# Nanobody variants against a Rhodopirellula europaea cytoskeleton assembly control protein

A site that places a tryptophan and small aliphatic groups beside lysine and arginine poses a mixed chemical problem: a binder has to cover the nonpolar surface while leaving the nearby positive charges paired or solvated. The site examined here belongs to the cytoskeleton assembly control protein of Rhodopirellula europaea, and the binder is a nanobody. All structures and changes in binding are predictions, not measurements.

Target sequence, possibly a single domain of the protein: MTEKKVAKSVDVLDSTKTRTWIDNTGNWGTDGRLVEVRENEIQILKTNGRTCTVPMERLSEADRAYVDSIRAQVSELLFAMASVD

Starting nanobody: QVQLQESGGGLVQAGDSLRLSCAASGRTSSIDAMGWFRQAPGKEREFVAGISLVLGSTHYADFVKGRFTISRDNVKNTVYLQMNSLKPEDTAVYYCAAAESMPGDGGPSDFDYWGQGTQVTVSS

Numbering is sequential along each chain and follows no antibody scheme. In the starting model, binder A33, S52, L55, M102 and P103 gather around target W28, and binder V54 rests on target G29 and T30. Binder D32, E100 and D110 form salt bridges with target K46, R50 and R58, respectively. Each variant is made from and compared with the template, the best design up to that point.

(1) S52→N + D110→S gives a large predicted loss. In the template, S52 of CDR2 lies against target W28, and D110 of CDR3 pairs with target R58. The variant cannot be placed reliably on the target, so its contacts are unknown. Crowding of the tryptophan and removal of a charge pair are both plausible causes. The starting design remains the template.

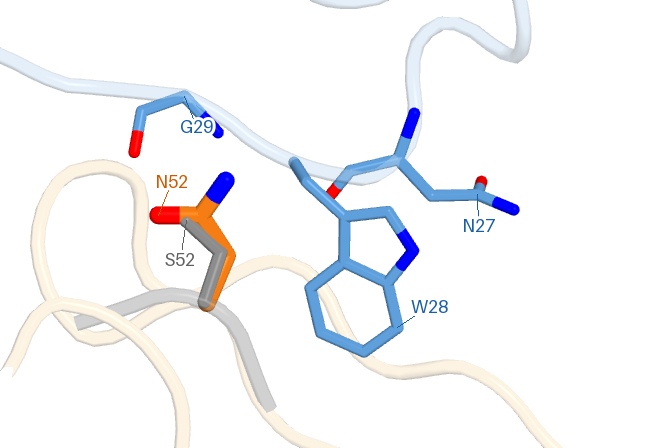
Binder S52→N is overlaid on the template's pose near target N27, W28 and G29, with the old side chain in gray, the new one in orange and target residues in blue. In every panel, a dashed line is a polar contact in that particular model; the text follows the consensus of the predictions, so the two can differ.

(2) With S29→E + G50→Y, predicted affinity falls sharply. S29 in CDR1 only grazes target N48, as G50 in CDR2 does target W28. No dependable binding geometry emerges, and the variant is dropped. Little contact need not mean spare room, and a tyrosine ring may not fit where glycine sits.

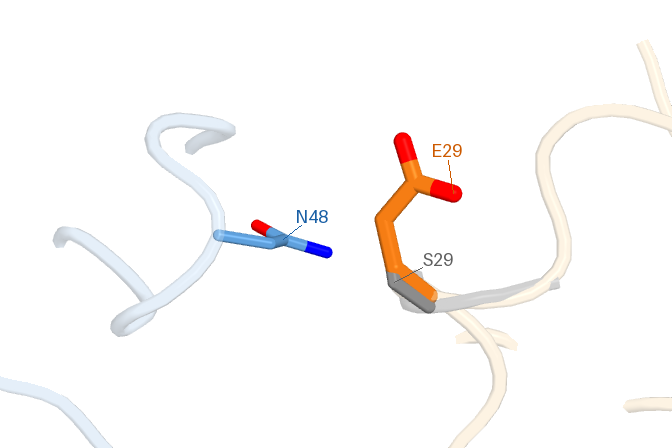
Binder S29→E is superimposed on the template's pose beside target N48.

(3) S30→D + S52→D underperforms badly in silico. S30 in CDR1 hydrogen-bonds to target K46 through backbone, while binder S52 borders target W28. The new complex is too uncertain to read, but a carboxylate beside the indole ring could be costly to fit and desolvate, even at a site rich in basic residues. Neither replacement is kept.

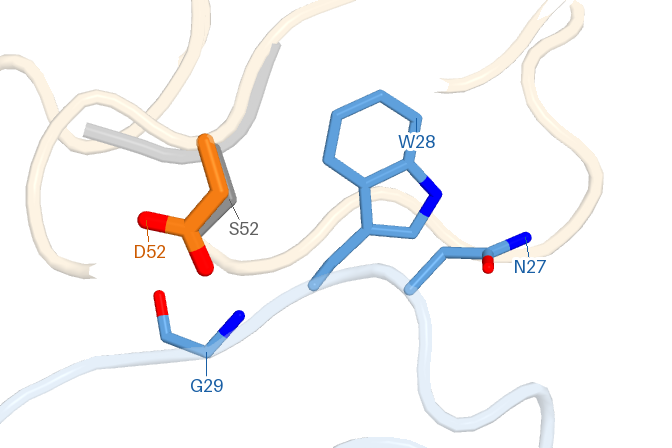
Binder S52→D appears on the template's pose with target N27, W28 and G29.

(4) Predicted affinity is far lower for S29→L + G50→V. The marginal contacts with target N48 and W28 are now offered aliphatic side chains, and again no trustworthy pose results. Together with variant 2, this suggests that at least one of these positions needs to stay small. The template is unchanged.

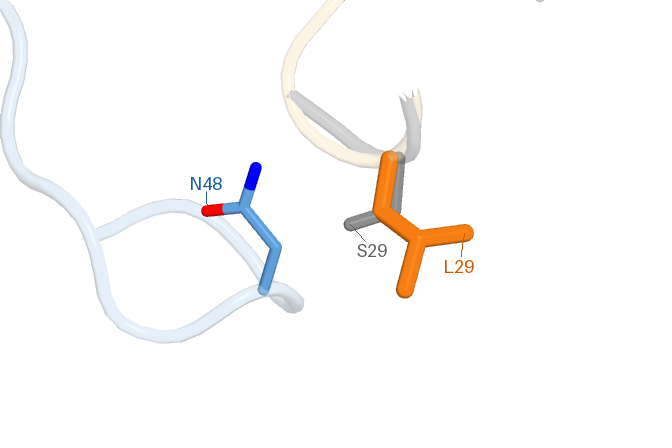
Binder S29→L is placed on the template's pose next to target N48.

(5) E100→D + G104→L produces a predicted gain. Both positions lie in CDR3. The shorter D100 keeps the salt bridge to target R50 and the backbone hydrogen bond to target K46. Where G104 makes a backbone hydrogen bond to target W28, L104 makes one to target R58 and lies against both R58 and D23.

Elsewhere, binder P103 gains a backbone hydrogen bond to target W28, binder D105 pairs with target R58, and binder S30 meets target N48. Binder R27 is no longer near the like charge of target R50, although binder M102 loses touch with target W21 and I22. The gain may reflect a better-seated loop, and neither replacement can be credited alone. This variant becomes the template.

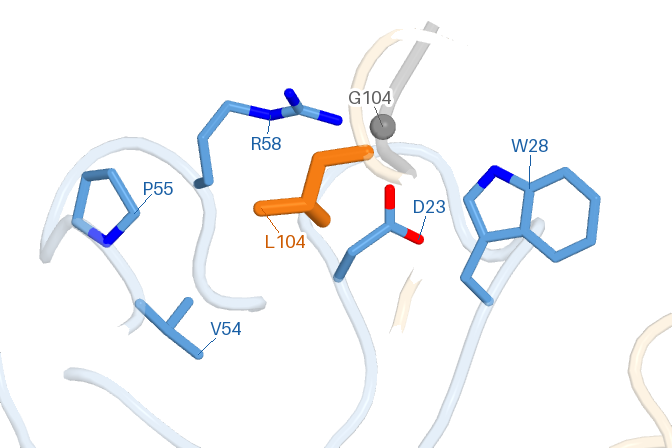
Binder G104→L is shown with target D23, W28, V54, P55 and R58.

(6) The modelled interface deteriorates greatly with M102→L + L104→Y. L102 touches the same target residues as the methionine (W28, G29, T30 and V54), so the contacts reveal no fault there. Y104 still lies on target R58 but lacks the backbone hydrogen bond and the contact with target D23. The larger ring may therefore unsettle the loop. Both replacements are discarded.

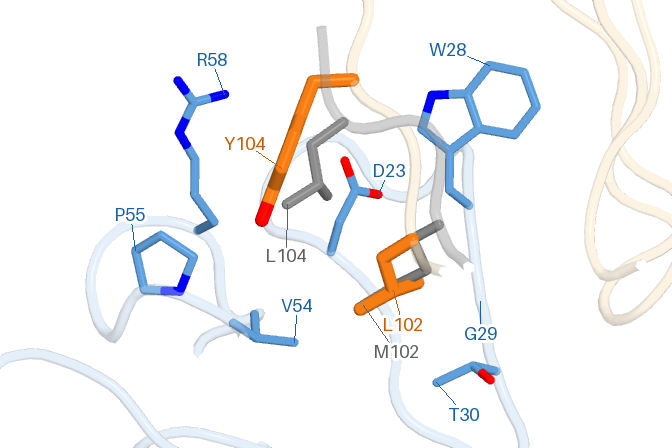
Binder M102→L + L104→Y is shown among target D23, W28, G29, T30, V54, P55 and R58.

(7) For D32→S + D100→G, predicted affinity falls steeply. In the template, D32 of CDR1 touches and hydrogen-bonds to target T30 and pairs with target K46, while D100 pairs with target R50. The variant has no reliable pose, possibly because two counter-charges disappear at once. The template keeps both aspartates.

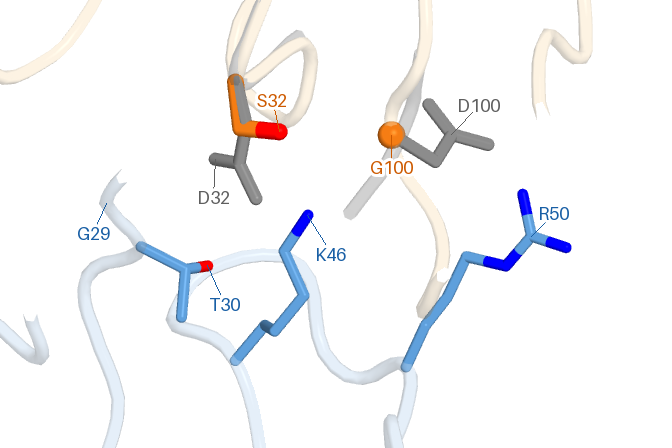
Binder D32→S + D100→G is overlaid on the template's pose near target G29, T30, K46 and R50.

(8) S101→W + M102→Q brings a large predicted loss. S101 touches only target C52, whereas W101 also spreads over D23, W28, G29, T30 and V54, taking over the methionine's patch. Q102 holds no lasting contact. Binder P103 gives up its packing and hydrogen bond with target W28 and moves to target V54 and R58, while binder L104 reaches W28 and binder S30 leaves target N48. The tryptophan appears to force a less favorable loop arrangement despite its broad coverage, and the variant is set aside.

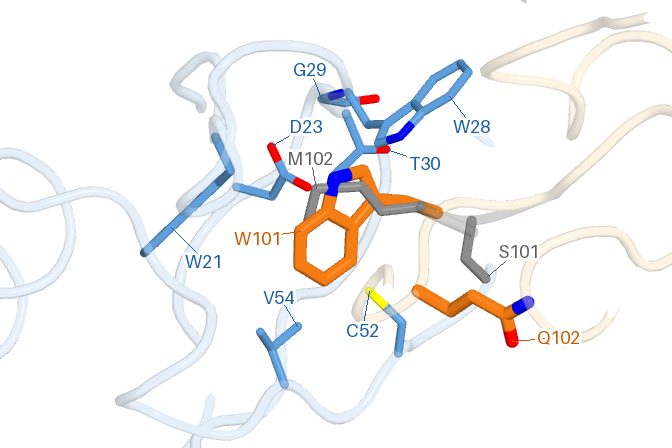
Binder S101→W + M102→Q is shown with target W21, D23, W28, G29, T30, C52 and V54.

(9) L55→G + D105→E strongly underperforms the template in silico. Glycine removes the CDR2 side chain that covers target I22, W28 and G29, and glutamate lengthens the CDR3 acid paired with target R58. Lost nonpolar cover is a reasonable explanation, though the binder's placement is too doubtful to confirm it. Neither change goes forward.

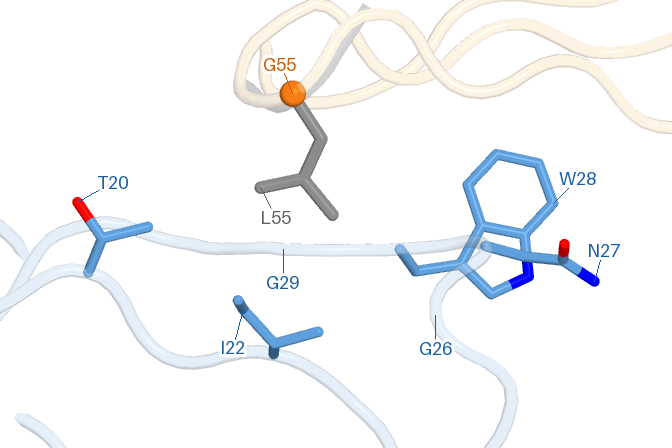
Binder L55→G is drawn on the template's pose near target T20, I22, G26, N27, W28 and G29.

(10) Predicted affinity is much lower with D32→A + D105→E. Alanine can reproduce neither the aspartate's hydrogen bond to target T30 nor its salt bridge to target K46. No credible complex is obtained, and the template stands. The result fits a need for D32, but D105→E, shared with variant 9, could also disturb the pairing with target R58.

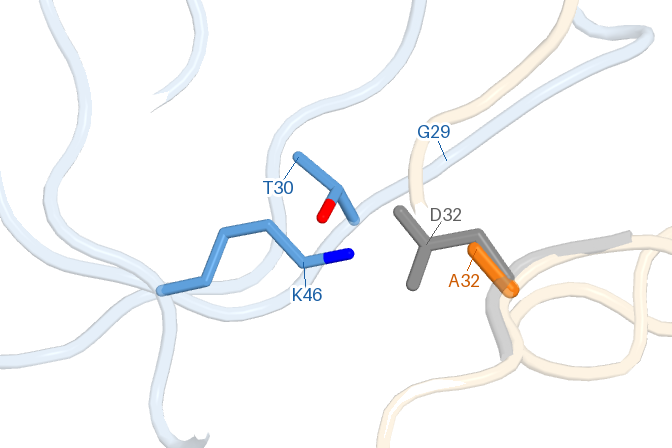
Binder D32→A is superimposed on the template's pose with target G29, T30 and K46.

(11) H59→Y + L104→Y makes the modelled interface deteriorate severely. H59 in CDR2 rests on target N27, and L104 on target D23 and R58. With larger rings at both positions, the pose is uncertain. Y104 also accompanies the loss in variant 6, which casts suspicion on it without clearing Y59. The variant is not retained.

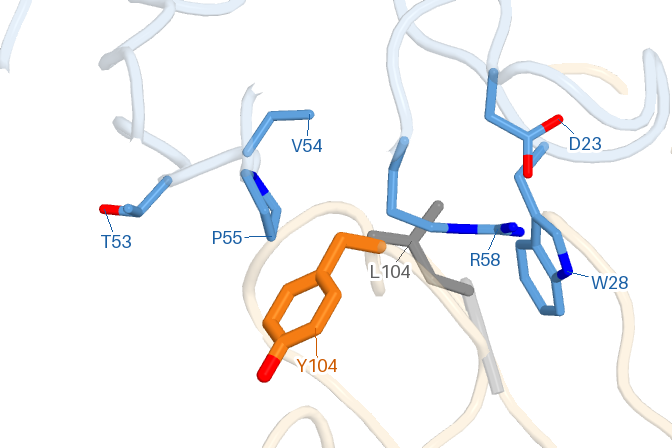
Binder L104→Y is shown with target D23, W28, T53, V54, P55 and R58.

(12) A large predicted loss follows M102→L + L104→G. The pair alters the side chain covering target W28, G29, T30 and V54 and removes the one against target D23 and R58, leaving no well-defined pose. Since the starting design docks with G104, the branched L102 may be a poor substitute for flexible methionine, at least in this combination. The template stays as it is.

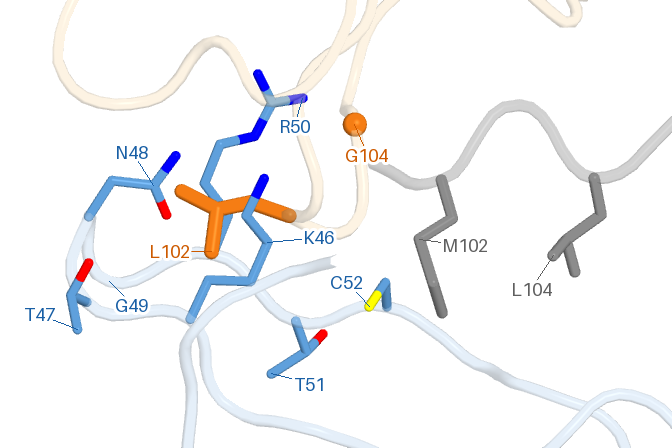
Binder M102→L + L104→G is overlaid on the template's pose, with target residues K46 through C52 drawn.

(13) With S52→N + D105→R, predicted affinity falls far below the template's. Asparagine again adds bulk beside target W28, and arginine puts a positive charge where an acid pairs with target R58. Crowding or repulsion could be responsible, but there is no reliable structure to distinguish them. Both replacements are dropped.

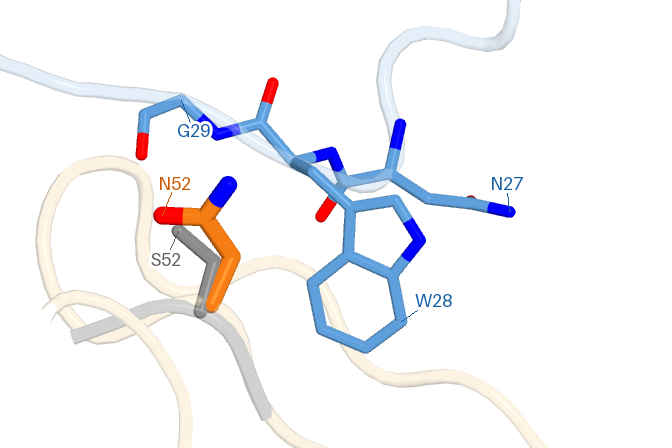
Binder S52→N is placed on the template's pose beside target N27, W28 and G29.

(14) V54→I + L104→G underperforms in silico. I54 in CDR2 keeps the valine's contacts with target G29 and T30 and extends to target D31. G104 returns to its backbone hydrogen bond with target W28, and binder M102 regains target I22. Lost are the leucine's contacts and the links from binder P103, D105 and S30 to target W28 (the hydrogen bond), R58 and N48, respectively. This partial reversal of variant 5 occurs with D100 still present, suggesting that L104 helps organize the loop, although I54 may carry its own cost. The template is retained.

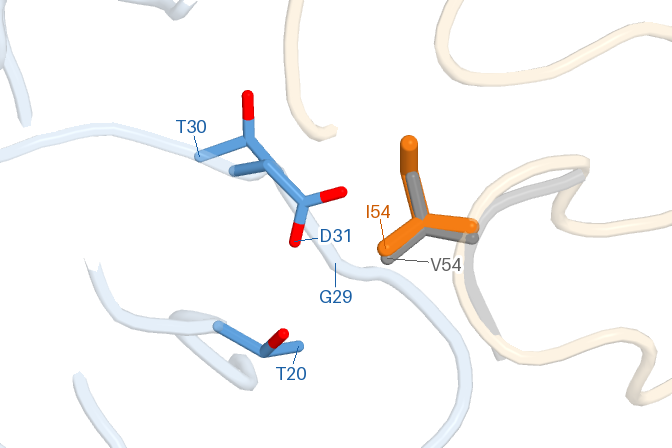
Binder V54→I is shown with target T20, G29, T30 and D31.

(15) D32→T + L55→I leads to much lower predicted affinity. Threonine offers a hydroxyl but no charge for target K46, and isoleucine shifts the branch point of the side chain over target I22, W28 and G29. The variant cannot be docked with confidence and is discarded. Loss of the acid is the feature it shares with variants 7 and 10.

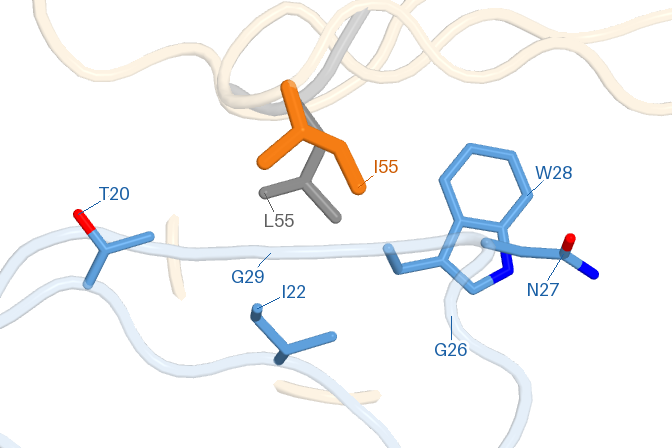
Binder L55→I appears on the template's pose among target T20, I22, G26, N27, W28 and G29.

(16) For I51→Q + L55→F, the predicted loss is large. I51 in CDR2 hardly reaches target W28, so a polar residue there might act through the nanobody's own packing. Phenylalanine remains hydrophobic but may not match the surface that leucine covers around target I22. The uncertain pose leaves both ideas open, and the template is unchanged.

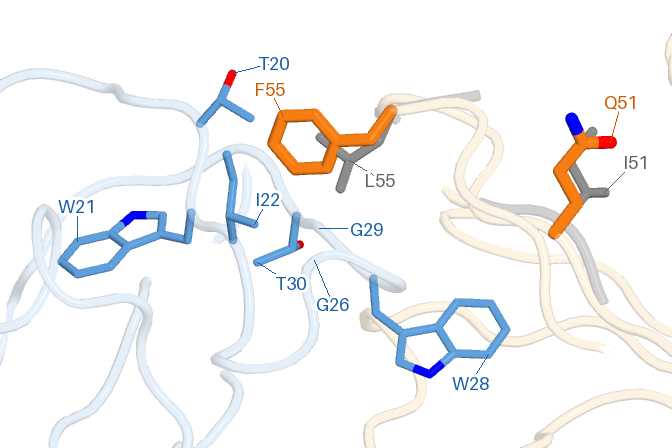
Binder I51→Q + L55→F is overlaid on the template's pose near target T20, W21, I22, G26, W28, G29 and T30.

(17) With H59→N + S101→G, predicted affinity rises. N59 keeps the histidine's contact with target N27 and also reaches target W28. G101 gives up the serine's contact with target C52 and only brushes target K46. Next to it, binder D100 exchanges its backbone hydrogen bond to K46 for a salt bridge and gains a hydrogen bond to target N48. Glycine may free the backbone to orient this acid better, but the two replacements are not tested separately. Both are carried forward.

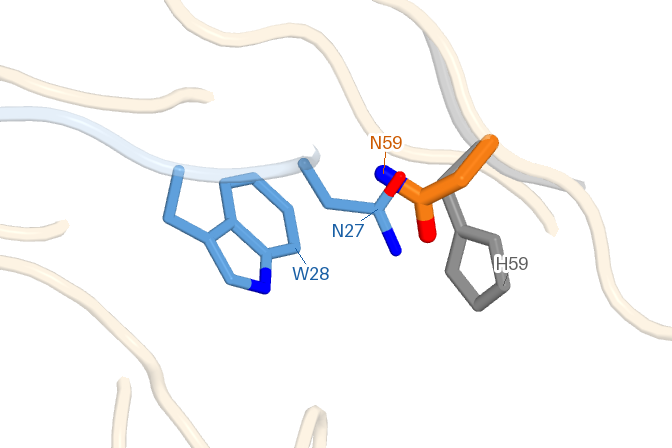
Binder H59→N is shown with target N27 and W28.

The best design overall is variant 17, which carries H59→N + E100→D + S101→G + G104→L and far outperforms the starting nanobody in silico.

Final sequence: QVQLQESGGGLVQAGDSLRLSCAASGRTSSIDAMGWFRQAPGKEREFVAGISLVLGSTNYADFVKGRFTISRDNVKNTVYLQMNSLKPEDTAVYYCAAADGMPLDGGPSDFDYWGQGTQVTVSS

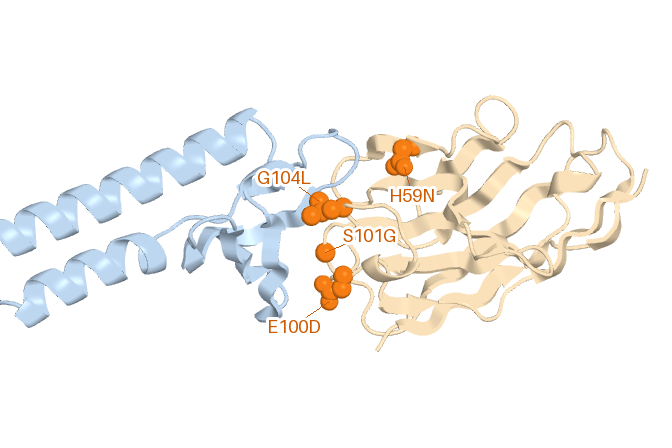
The whole final complex shows the target in pale blue and the binder in pale orange, with side chains that differ from the start as orange spheres.

The predictions favor close, mostly nonpolar cover around target W28, bordered by acids. Because every variant changes two residues, preferences at single positions are inferences. The cover comes from binder A33, V54, L55, M102 and P103, with leucine favored at 55 and flexible methionine at 102. Binder L104 extends it to target D23 and R58, and the compact polar S30, S57 and N59 meet the target loops around N48, G26 and N27. Aspartates supply the counter-charges: binder D32 for target K46, binder D100 for target K46 and R50, and binder D105 for target R58.

Small residues are favored at binder positions 50, 52 and 101. The predictions argue against adding bulk there, neutralizing or reversing the interface acids, reshaping L55 or M102, and exchanging L104 for tyrosine or glycine.